A tryptophan sits on a helix of this target, a bulky aromatic that a binder can cover with greasy side chains of its own. Beside the helix runs a strand with an exposed edge, where another strand can pair with it. The target is the Histidine kinase-like ATPase domain-containing protein from Streptosporangiales, and the binder is a small protein of 81 residues. Structures and binding outcomes alike come from computation, not from experiment.

The target's sequence: MYRQSLPPIPDSIESVAVWARGIAQAERPNLAGDAERVARALMSAALRRAKRGELIYTRIDVTHDSLRIEVHDPGGCDHAGGFETAELSSVTTSFGASGDHSGHRTWVILREHWEARHDLQK
The binder's starting sequence: MSEDDYDLKGGEKNAQVFLKLFKVLEEIPGVDREKYRKIFRSIMKALQELEESGSVEDYKEAIKKVLRENGVDVEKIKALN

The two are predicted to dock like this:
Amino acid sequence: MYRQSLPPIPDSIESVAVWARGIAQAERPNLAGDAERVARALMSAALRRAKRGELIYTRIDVTHDSLRIEVHDPGGCDHAGGFETAELSSVTTSFGASGDHSGHRTWVILREHWEARHDLQK
Amino acid sequence: MSEDDYDLKGGEKNAQVFLKLFKVLEEIPGVDREKYRKIFRSIMKALQELEESGSVEDYKEAIKKVLRENGVDVEKIKALN
């Protein structure tokens, strides 16, 4: 399991993206590109909610055939769990969001598949 | 010691370090997947040990140390110099 916290600044978007890519490259290399895109999207959404002086908490869990990428921001009262999922259609994904007045958690689960030929529909 | 748990508390230092680090790792010739995994995990562990007390330069030095221990010629890596 990998964790880090990042300030709500623009550089954190690319920083979390390359961190997620690096983890995926080490643990689940077929997911590296999607991990980068997902982490960027989740952090971008979190920055829209987060306020100055807060930290955004990120976590990547590695399972037997998947990565779970989660971003938790303690701020922001106006959200929709809005991140782009269209670019993730090339891999099997699951995602969710939960939130209240104390914070928001958004997660995506990226699963490896044995052959992209089974995913003819995108 | 604790396997599979890496918690980085560097905050803004992490943002500065990781943008450069992955360019570095991609430029290392002759590193296969298993070597990459070992180096990456060792770097994460070293940065975790520096946590809140290290400067950006301390983070760079820790990365250099891990790379040297794994036979990487750090002098050829511009992002760290």
């Amino acid at each position: 399991m990998y964790r880090q916290s990042l300030p709500p600044i623009p550089d954190s978007i690319e920083s979390v993206a390359v961190w997620a890519r690096g983890i995926a490259q080490a643990e689940r290399p077929n997911l590296a590109g999607d991990a980068e895109r997902v982490a960027r999207a989740l952090m971008s959404a979190a920055l829209r909610r987060a306020k100055r002086g807060e930290l955004i908490y990120t976590r990547i869990d590695v399972t037997h055939d998947s990565l779970r990428i989660e971003v938790h921001d303690p701020g922001g009262c106006d959200h929709a769990g809005g991140f782009e999922t269209a670019e993730l259609s090339s891999v099997t994904t699951s995602f969710g969001a939960s939130g209240d007045h104390s914070g928001h958690r958004t997660w995506v689960i990226l699963r490896e598949h044995w052959e992209a030929r089974h995913d003819l529909q995108k | 010691m604790s396997e599979d748990d890496y918690d980085l508390k560097g905050g803004e230092k992490n943002a500065q370090v990781f943008l450069k680090l992955f360019k570095v790792l991609e430029e290392i010739p002759g590193v296969d997947r298993e070597k990459y995994r070992k180096i990456f995990r060792s770097i994460m562990k070293a940065l975790q040990e520096l946590e809140e007390s290290g400067s950006v330069e301390d983070y760079k030095e820790a990365i250099k140390k891990v790379l040297r221990e794994n036979g990487v010629d750090v002098e050829k890596i511009k992002a760290l110099n």

The tryptophan is the target's W19, on a helical stretch from D11 to P29; the strand is M1 to L6. The starting binder pairs its own first strand (Y6, L8) with the target's M1, R3 and S5 through backbone H-bonds. Its helix 1 lays F18, L19 and F22 over the target's W19, E14 and V18, and its helix 2 sets Y36, R37, F40 and R41 along G22 to E27. Each step below changes the reference, meaning the best design so far, and a mutation is kept only if it is predicted to improve binding.

Imagine a version of this binder that differs from the reference only by K23R, in helix 1. How would its affinity for the target compare? It is predicted to be comparable, roughly unchanged, so the reference stays as it is. Neither the lysine nor the arginine holds a steady contact with the target here. The swap also keeps the positive charge, which probably leaves little to tell the two apart.

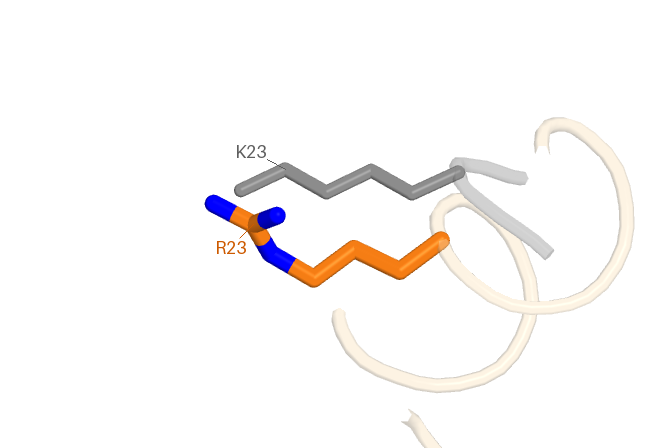
Close-up of K23R, with the old side chain in gray and the new one in orange; no target residue, which would be blue, is close enough to be drawn. Here and below, any dashes link polar atoms that lie close in one sampled model; some don't hold up in repeat predictions, and the text doesn't count them.

If E26V were made, further along helix 1, would binding to the target suffer? No, binding is predicted to improve, and V26 is carried forward. The contacts do not say why: neither the glutamate nor the valine touches the target steadily in these models, and the binder's E12 even loses its contact with the target's P7. The mutation replaces a charged side chain with a nonpolar one, but how that helps is left open.

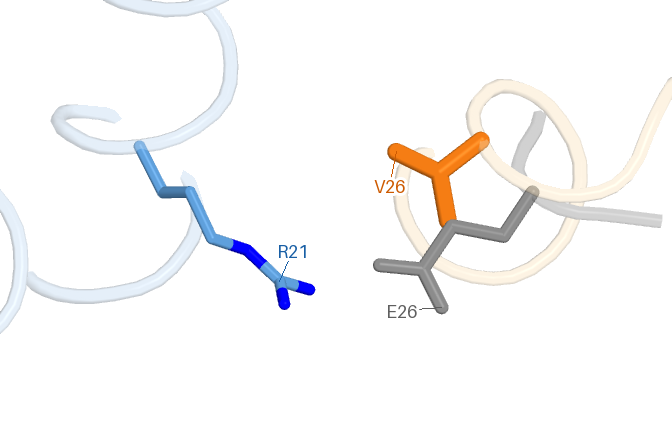
Close-up of E26V, with the target's R21 drawn.

Can Y36F, in the middle of helix 2, be regarded as beneficial for engagement of the target? No, it is predicted to be detrimental, and Y36 stays. In the reference, the tyrosine's side chain H-bonds to the backbone of the target's G22 while its ring lies against Q25 and A26. Phenylalanine keeps the ring contacts but has no hydroxyl, so the H-bond goes. Elsewhere the binder's L8 gains a backbone H-bond with S5 and E12 regains P7, yet the prediction still falls. The lost hydroxyl is the likely reason.

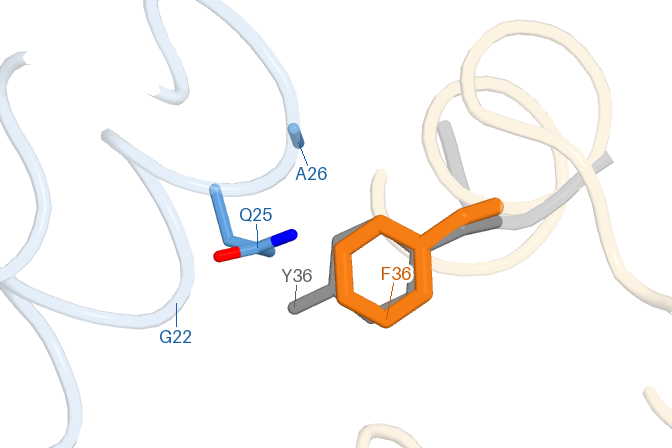
Close-up of Y36F, with the target's G22, Q25 and A26 drawn.

What's the binding verdict on Q16A, near the start of helix 1? Favorable: stronger binding is predicted, and A16 joins V26 in the reference. The glutamine has no steady contact with the target, and the alanine only grazes D11. The clearer change is at a distance, where the binder's Y36 now H-bonds to the target's Q25. That may contribute, but the contacts at position 16 itself explain little.

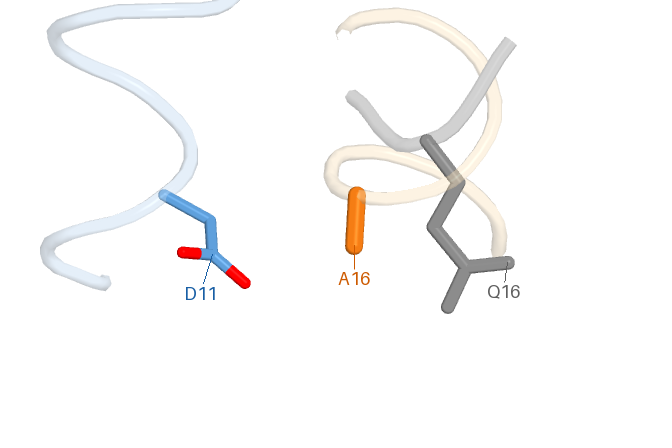
Close-up of Q16A, with the target's D11 drawn.

Imagine a version that differs from the reference only by A46S, late in helix 2. How would its affinity compare? About the same, by prediction, so A46 stays. Neither side chain reaches the target. A small polar group in place of a small nonpolar one presumably matters little where there is nothing to meet.

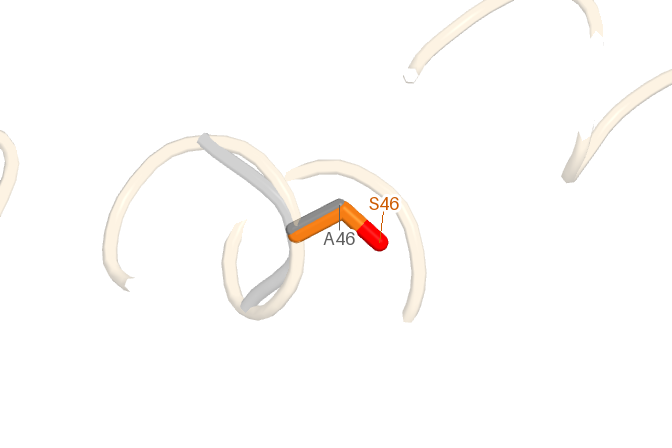
Close-up of A46S; no target residue is close enough to be drawn.

If D5I were made, at the edge of the binder's first strand, would binding suffer? No, it is predicted to hold steady, and D5 is retained. The aspartate lightly touches the target's M1 and R3, whereas the isoleucine settles against M1. A nonpolar contact is gained, but a negative charge near the positive R3 is given up, and the two may roughly cancel.

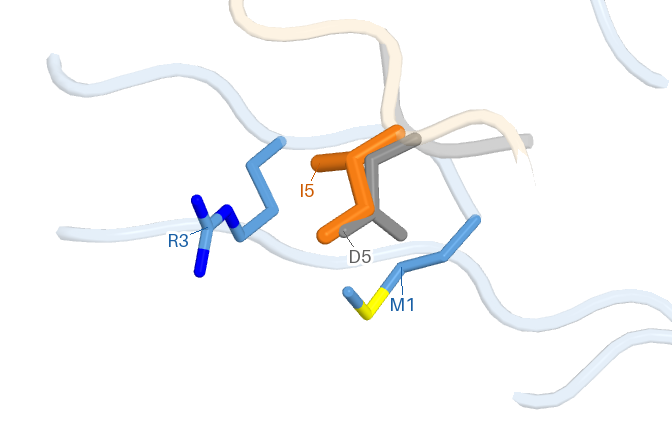
Close-up of D5I, with the target's M1 and R3 drawn.

Can Y6N, one residue along the same strand, be regarded as beneficial? No, it is strongly detrimental by prediction, and Y6 stays. In the reference, Y6 makes backbone H-bonds with the target's M1 and R3 and rests its ring on Y2. With asparagine the whole pose shifts and residue 6 has no steady contact left. The backbone H-bonds from D4 to M1 and from L8 to R3 disappear too, as does the D7 salt bridge with R3; a new contact between F18 and W19 does not make up for them. Asparagine is small and polar, so it probably cannot replace the aromatic contact with Y2.

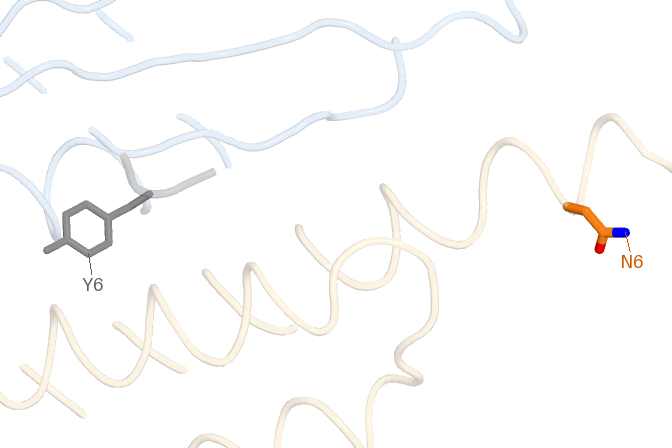
Close-up of Y6N, with the old binder laid onto the new pose; no target residue is close enough to be drawn.

What's the binding verdict on K23M, back in helix 1? Unfavorable: much weaker binding is predicted, and K23 stays. In the current reference, unlike the starting design, this lysine lies against the target's V18. The methionine loses that contact, although it is itself nonpolar. Other contacts go as well: E12 with L55, L19 with S15, and a backbone H-bond from A15 to S15. E12 regains P7, and Y36 H-bonds to the backbone of G22. The lost contact with V18 may be part of the cause, though the size of the drop is not fully explained.

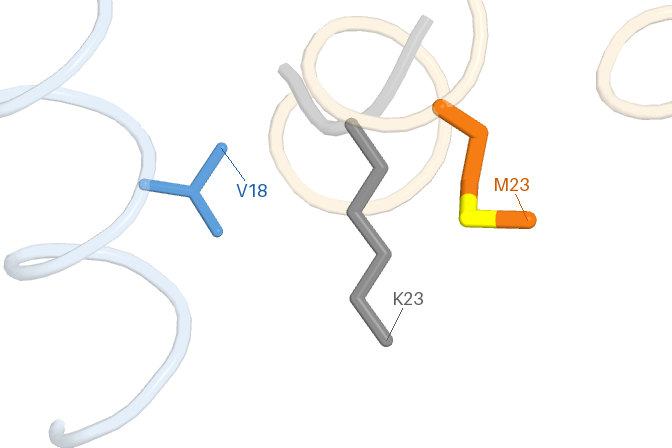
Close-up of K23M, with the target's V18 drawn.

Imagine a version that differs from the reference only by D5E. How would its affinity compare? It is predicted to be roughly unchanged, and D5 remains. The longer glutamate does more on paper, lying against the target's M1 and forming a salt bridge with R3, where the aspartate only brushes both. Since the negative charge was already there, the extra reach may add little.

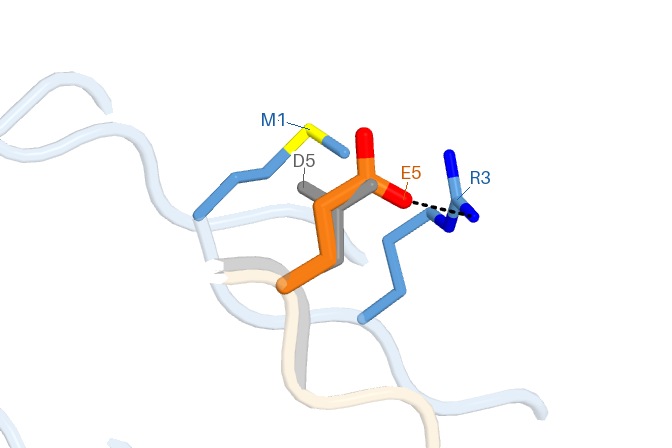
Close-up of D5E, with the target's M1 and R3 drawn.

If L8V were made, in the strand that pairs with the target's edge, would binding suffer? No, binding is predicted to improve, and V8 joins V26 and A16 in the reference. Both residues keep the backbone H-bond with the target's R3, but the leucine's contact with Q4 is lost. F22 of the binder now meets Q4 instead, and E12 gains both an H-bond to S5 and contact with it, while A15 gives up its backbone H-bond to S15. A smaller side chain at position 8 may let these neighbors settle closer.

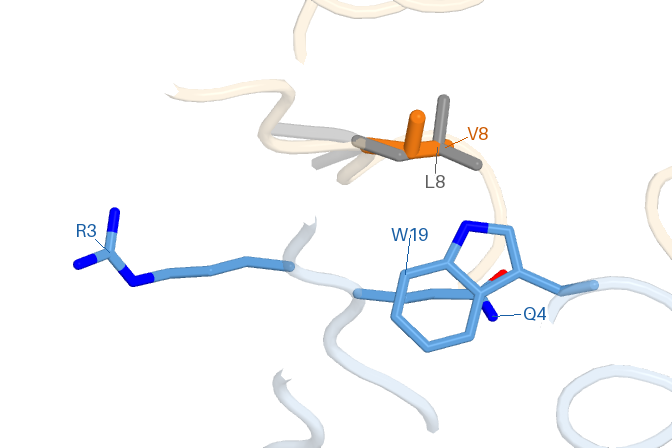
Close-up of L8V, with the target's R3, Q4 and W19 drawn.

Can Y6F be regarded as beneficial for engagement of the target? No, it is predicted to be inconsequential, and Y6 stays. The phenylalanine keeps everything the tyrosine had: backbone H-bonds with M1 and R3, and the ring against Y2. The hydroxyl makes no recorded H-bond to the target, so the aromatic ring appears to be what counts.

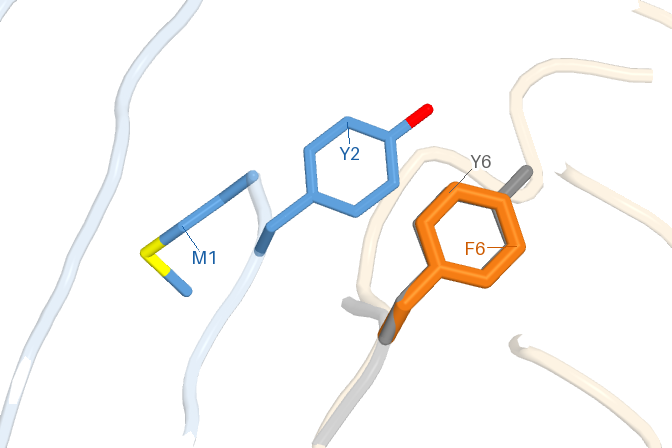
Close-up of Y6F, with the target's M1 and Y2 drawn.

What's the binding verdict on Y36F, now made in the improved reference? Unfavorable: much weaker binding is predicted, and Y36 stays. Here the tyrosine's H-bond goes to the target's Q25, and phenylalanine again keeps the ring against Q25 and A26 but loses the H-bond. E12 also lets go of S5 and L55. New backbone H-bonds from N14 and A15 to S15, and a contact between F18 and Q4, do not compensate. As before, the missing hydroxyl is the likeliest reason.

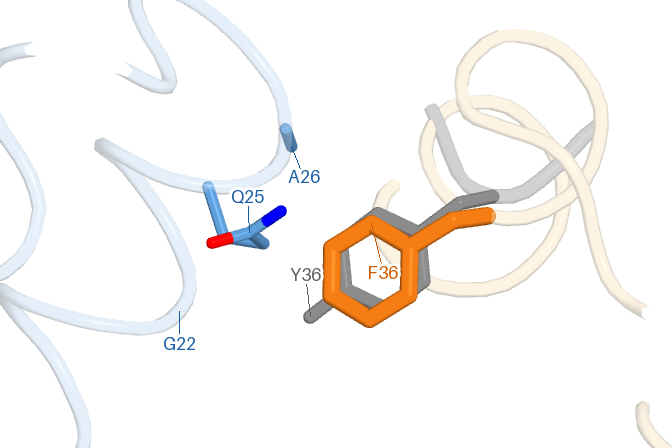
Close-up of Y36F in the later reference, with the target's G22, Q25 and A26 drawn.

Imagine a version that differs from the reference only by V8I. How would its affinity compare? About the same, by prediction, so V8 stays. The isoleucine keeps the backbone H-bond with the target's R3 and adds one with S5. The two side chains are alike in being nonpolar and branched next to the backbone, which may be why the strand accepts either.

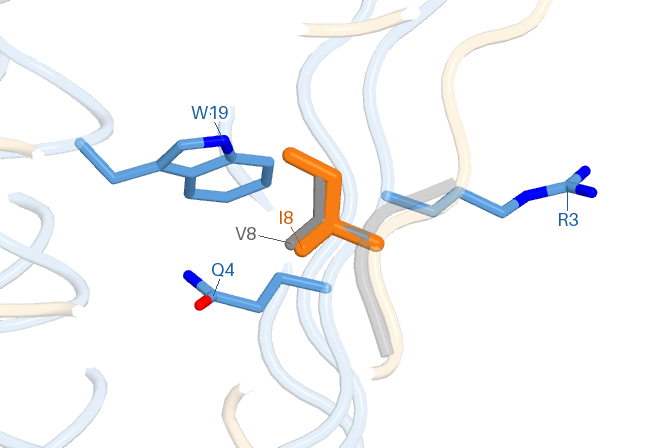
Close-up of V8I, with the target's R3, Q4 and W19 drawn.

If K23R were made in this reference, would binding suffer? Yes, it is predicted to weaken, and K23 stays. The lysine now lies against V18, and the arginine does not hold that contact. The H-bonds from E12 to S5 and from Y36 to Q25 vanish too. Charge is unchanged, so charge alone cannot be the reason; the bulkier end of arginine may simply fit less well here.

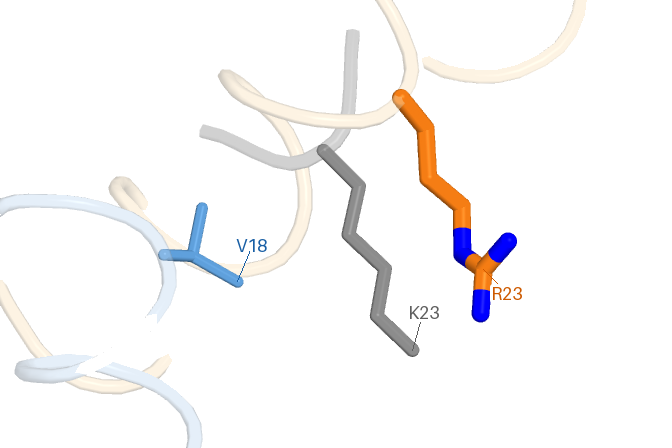
Close-up of K23R in the later reference, with the target's V18 drawn.

Can R37K, in helix 2, be regarded as beneficial? No, it is predicted to be inconsequential, and R37 stays. Either residue lies against the target's A26 and forms a salt bridge with E27. A positive charge seems to be what the position needs, and both supply it.

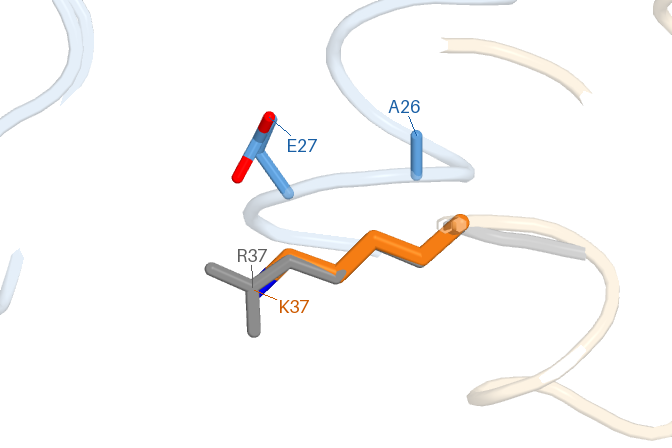
Close-up of R37K, with the target's A26 and E27 drawn.

What's the binding verdict on E12P, in the loop between the binder's strand and helix 1? Unfavorable: much weaker binding is predicted, and E12 stays. The glutamate H-bonds to the target's S5 and lies against S5 and L55, while the proline only skims P7 and I9. The salt bridge from D5 to R3 is lost as well. G10 gains a backbone H-bond with S5, and A15 gains contact with D11 and a backbone H-bond to S15, but these do not rescue the prediction. Proline's side chain has no polar group to take over the H-bond to S5, a likely part of the loss.

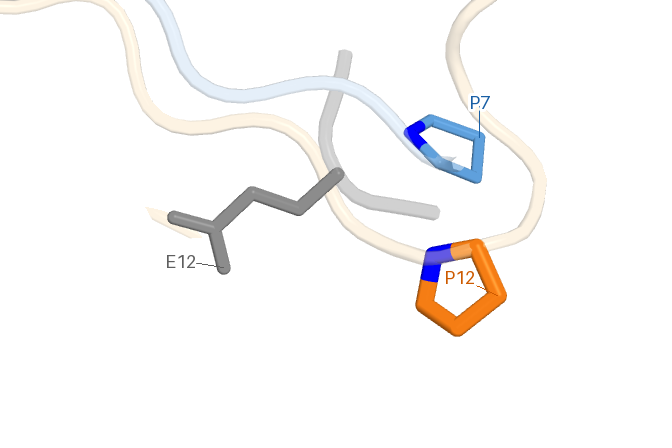
Close-up of E12P, with the old binder laid onto the new pose and the target's P7 drawn.

The best design overall therefore carries E26V+Q16A+L8V, and its predicted binding is far better than that of the starting binder.

The final sequence: MSEDDYDVKGGEKNAAVFLKLFKVLVEIPGVDREKYRKIFRSIMKALQELEESGSVEDYKEAIKKVLRENGVDVEKIKALN

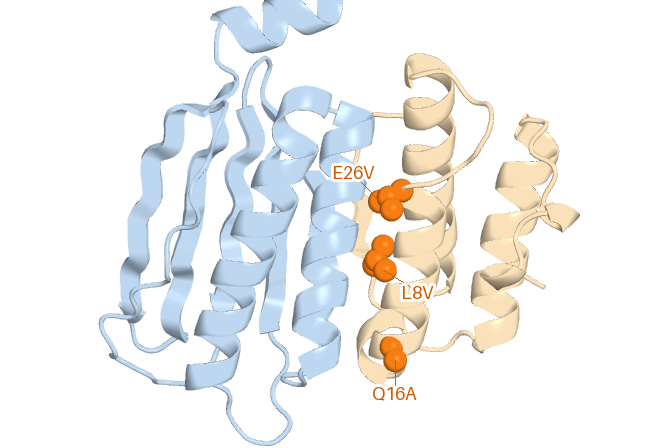
The whole final complex, with the target in pale blue, the binder in pale orange, and the side chains that differ from the start as orange spheres.

What does this target want from a binder? Along its edge strand, the predictions favor a paired strand with an aromatic residue at position 6, to rest on the target's Y2, and valine or isoleucine at position 8. Asparagine at position 6 is to be avoided. Position 5 is forgiving: aspartate, glutamate and isoleucine come out alike. In the loop, E12 reaches S5 and L55, and proline is a poor substitute.

On helix 1, F22 and L19 cover the target's V18, with F22 also reaching W19. K23 is best left as lysine once it lies against V18, since methionine and arginine both fall short there. Valine at 26 and alanine at 16 are favored over the original residues, for reasons the contacts leave partly open; in the final model V26 does touch V18, R21 and Q25.

On helix 2, position 36 wants a tyrosine, for its ring and its hydroxyl together, as phenylalanine is predicted to be worse in both references. Position 37 wants a positive charge facing E27, from arginine or lysine. F40 lies against Y2, G22, I23 and A26, and R41 forms another salt bridge with E27, but neither is varied here, so their importance is only inferred from the model.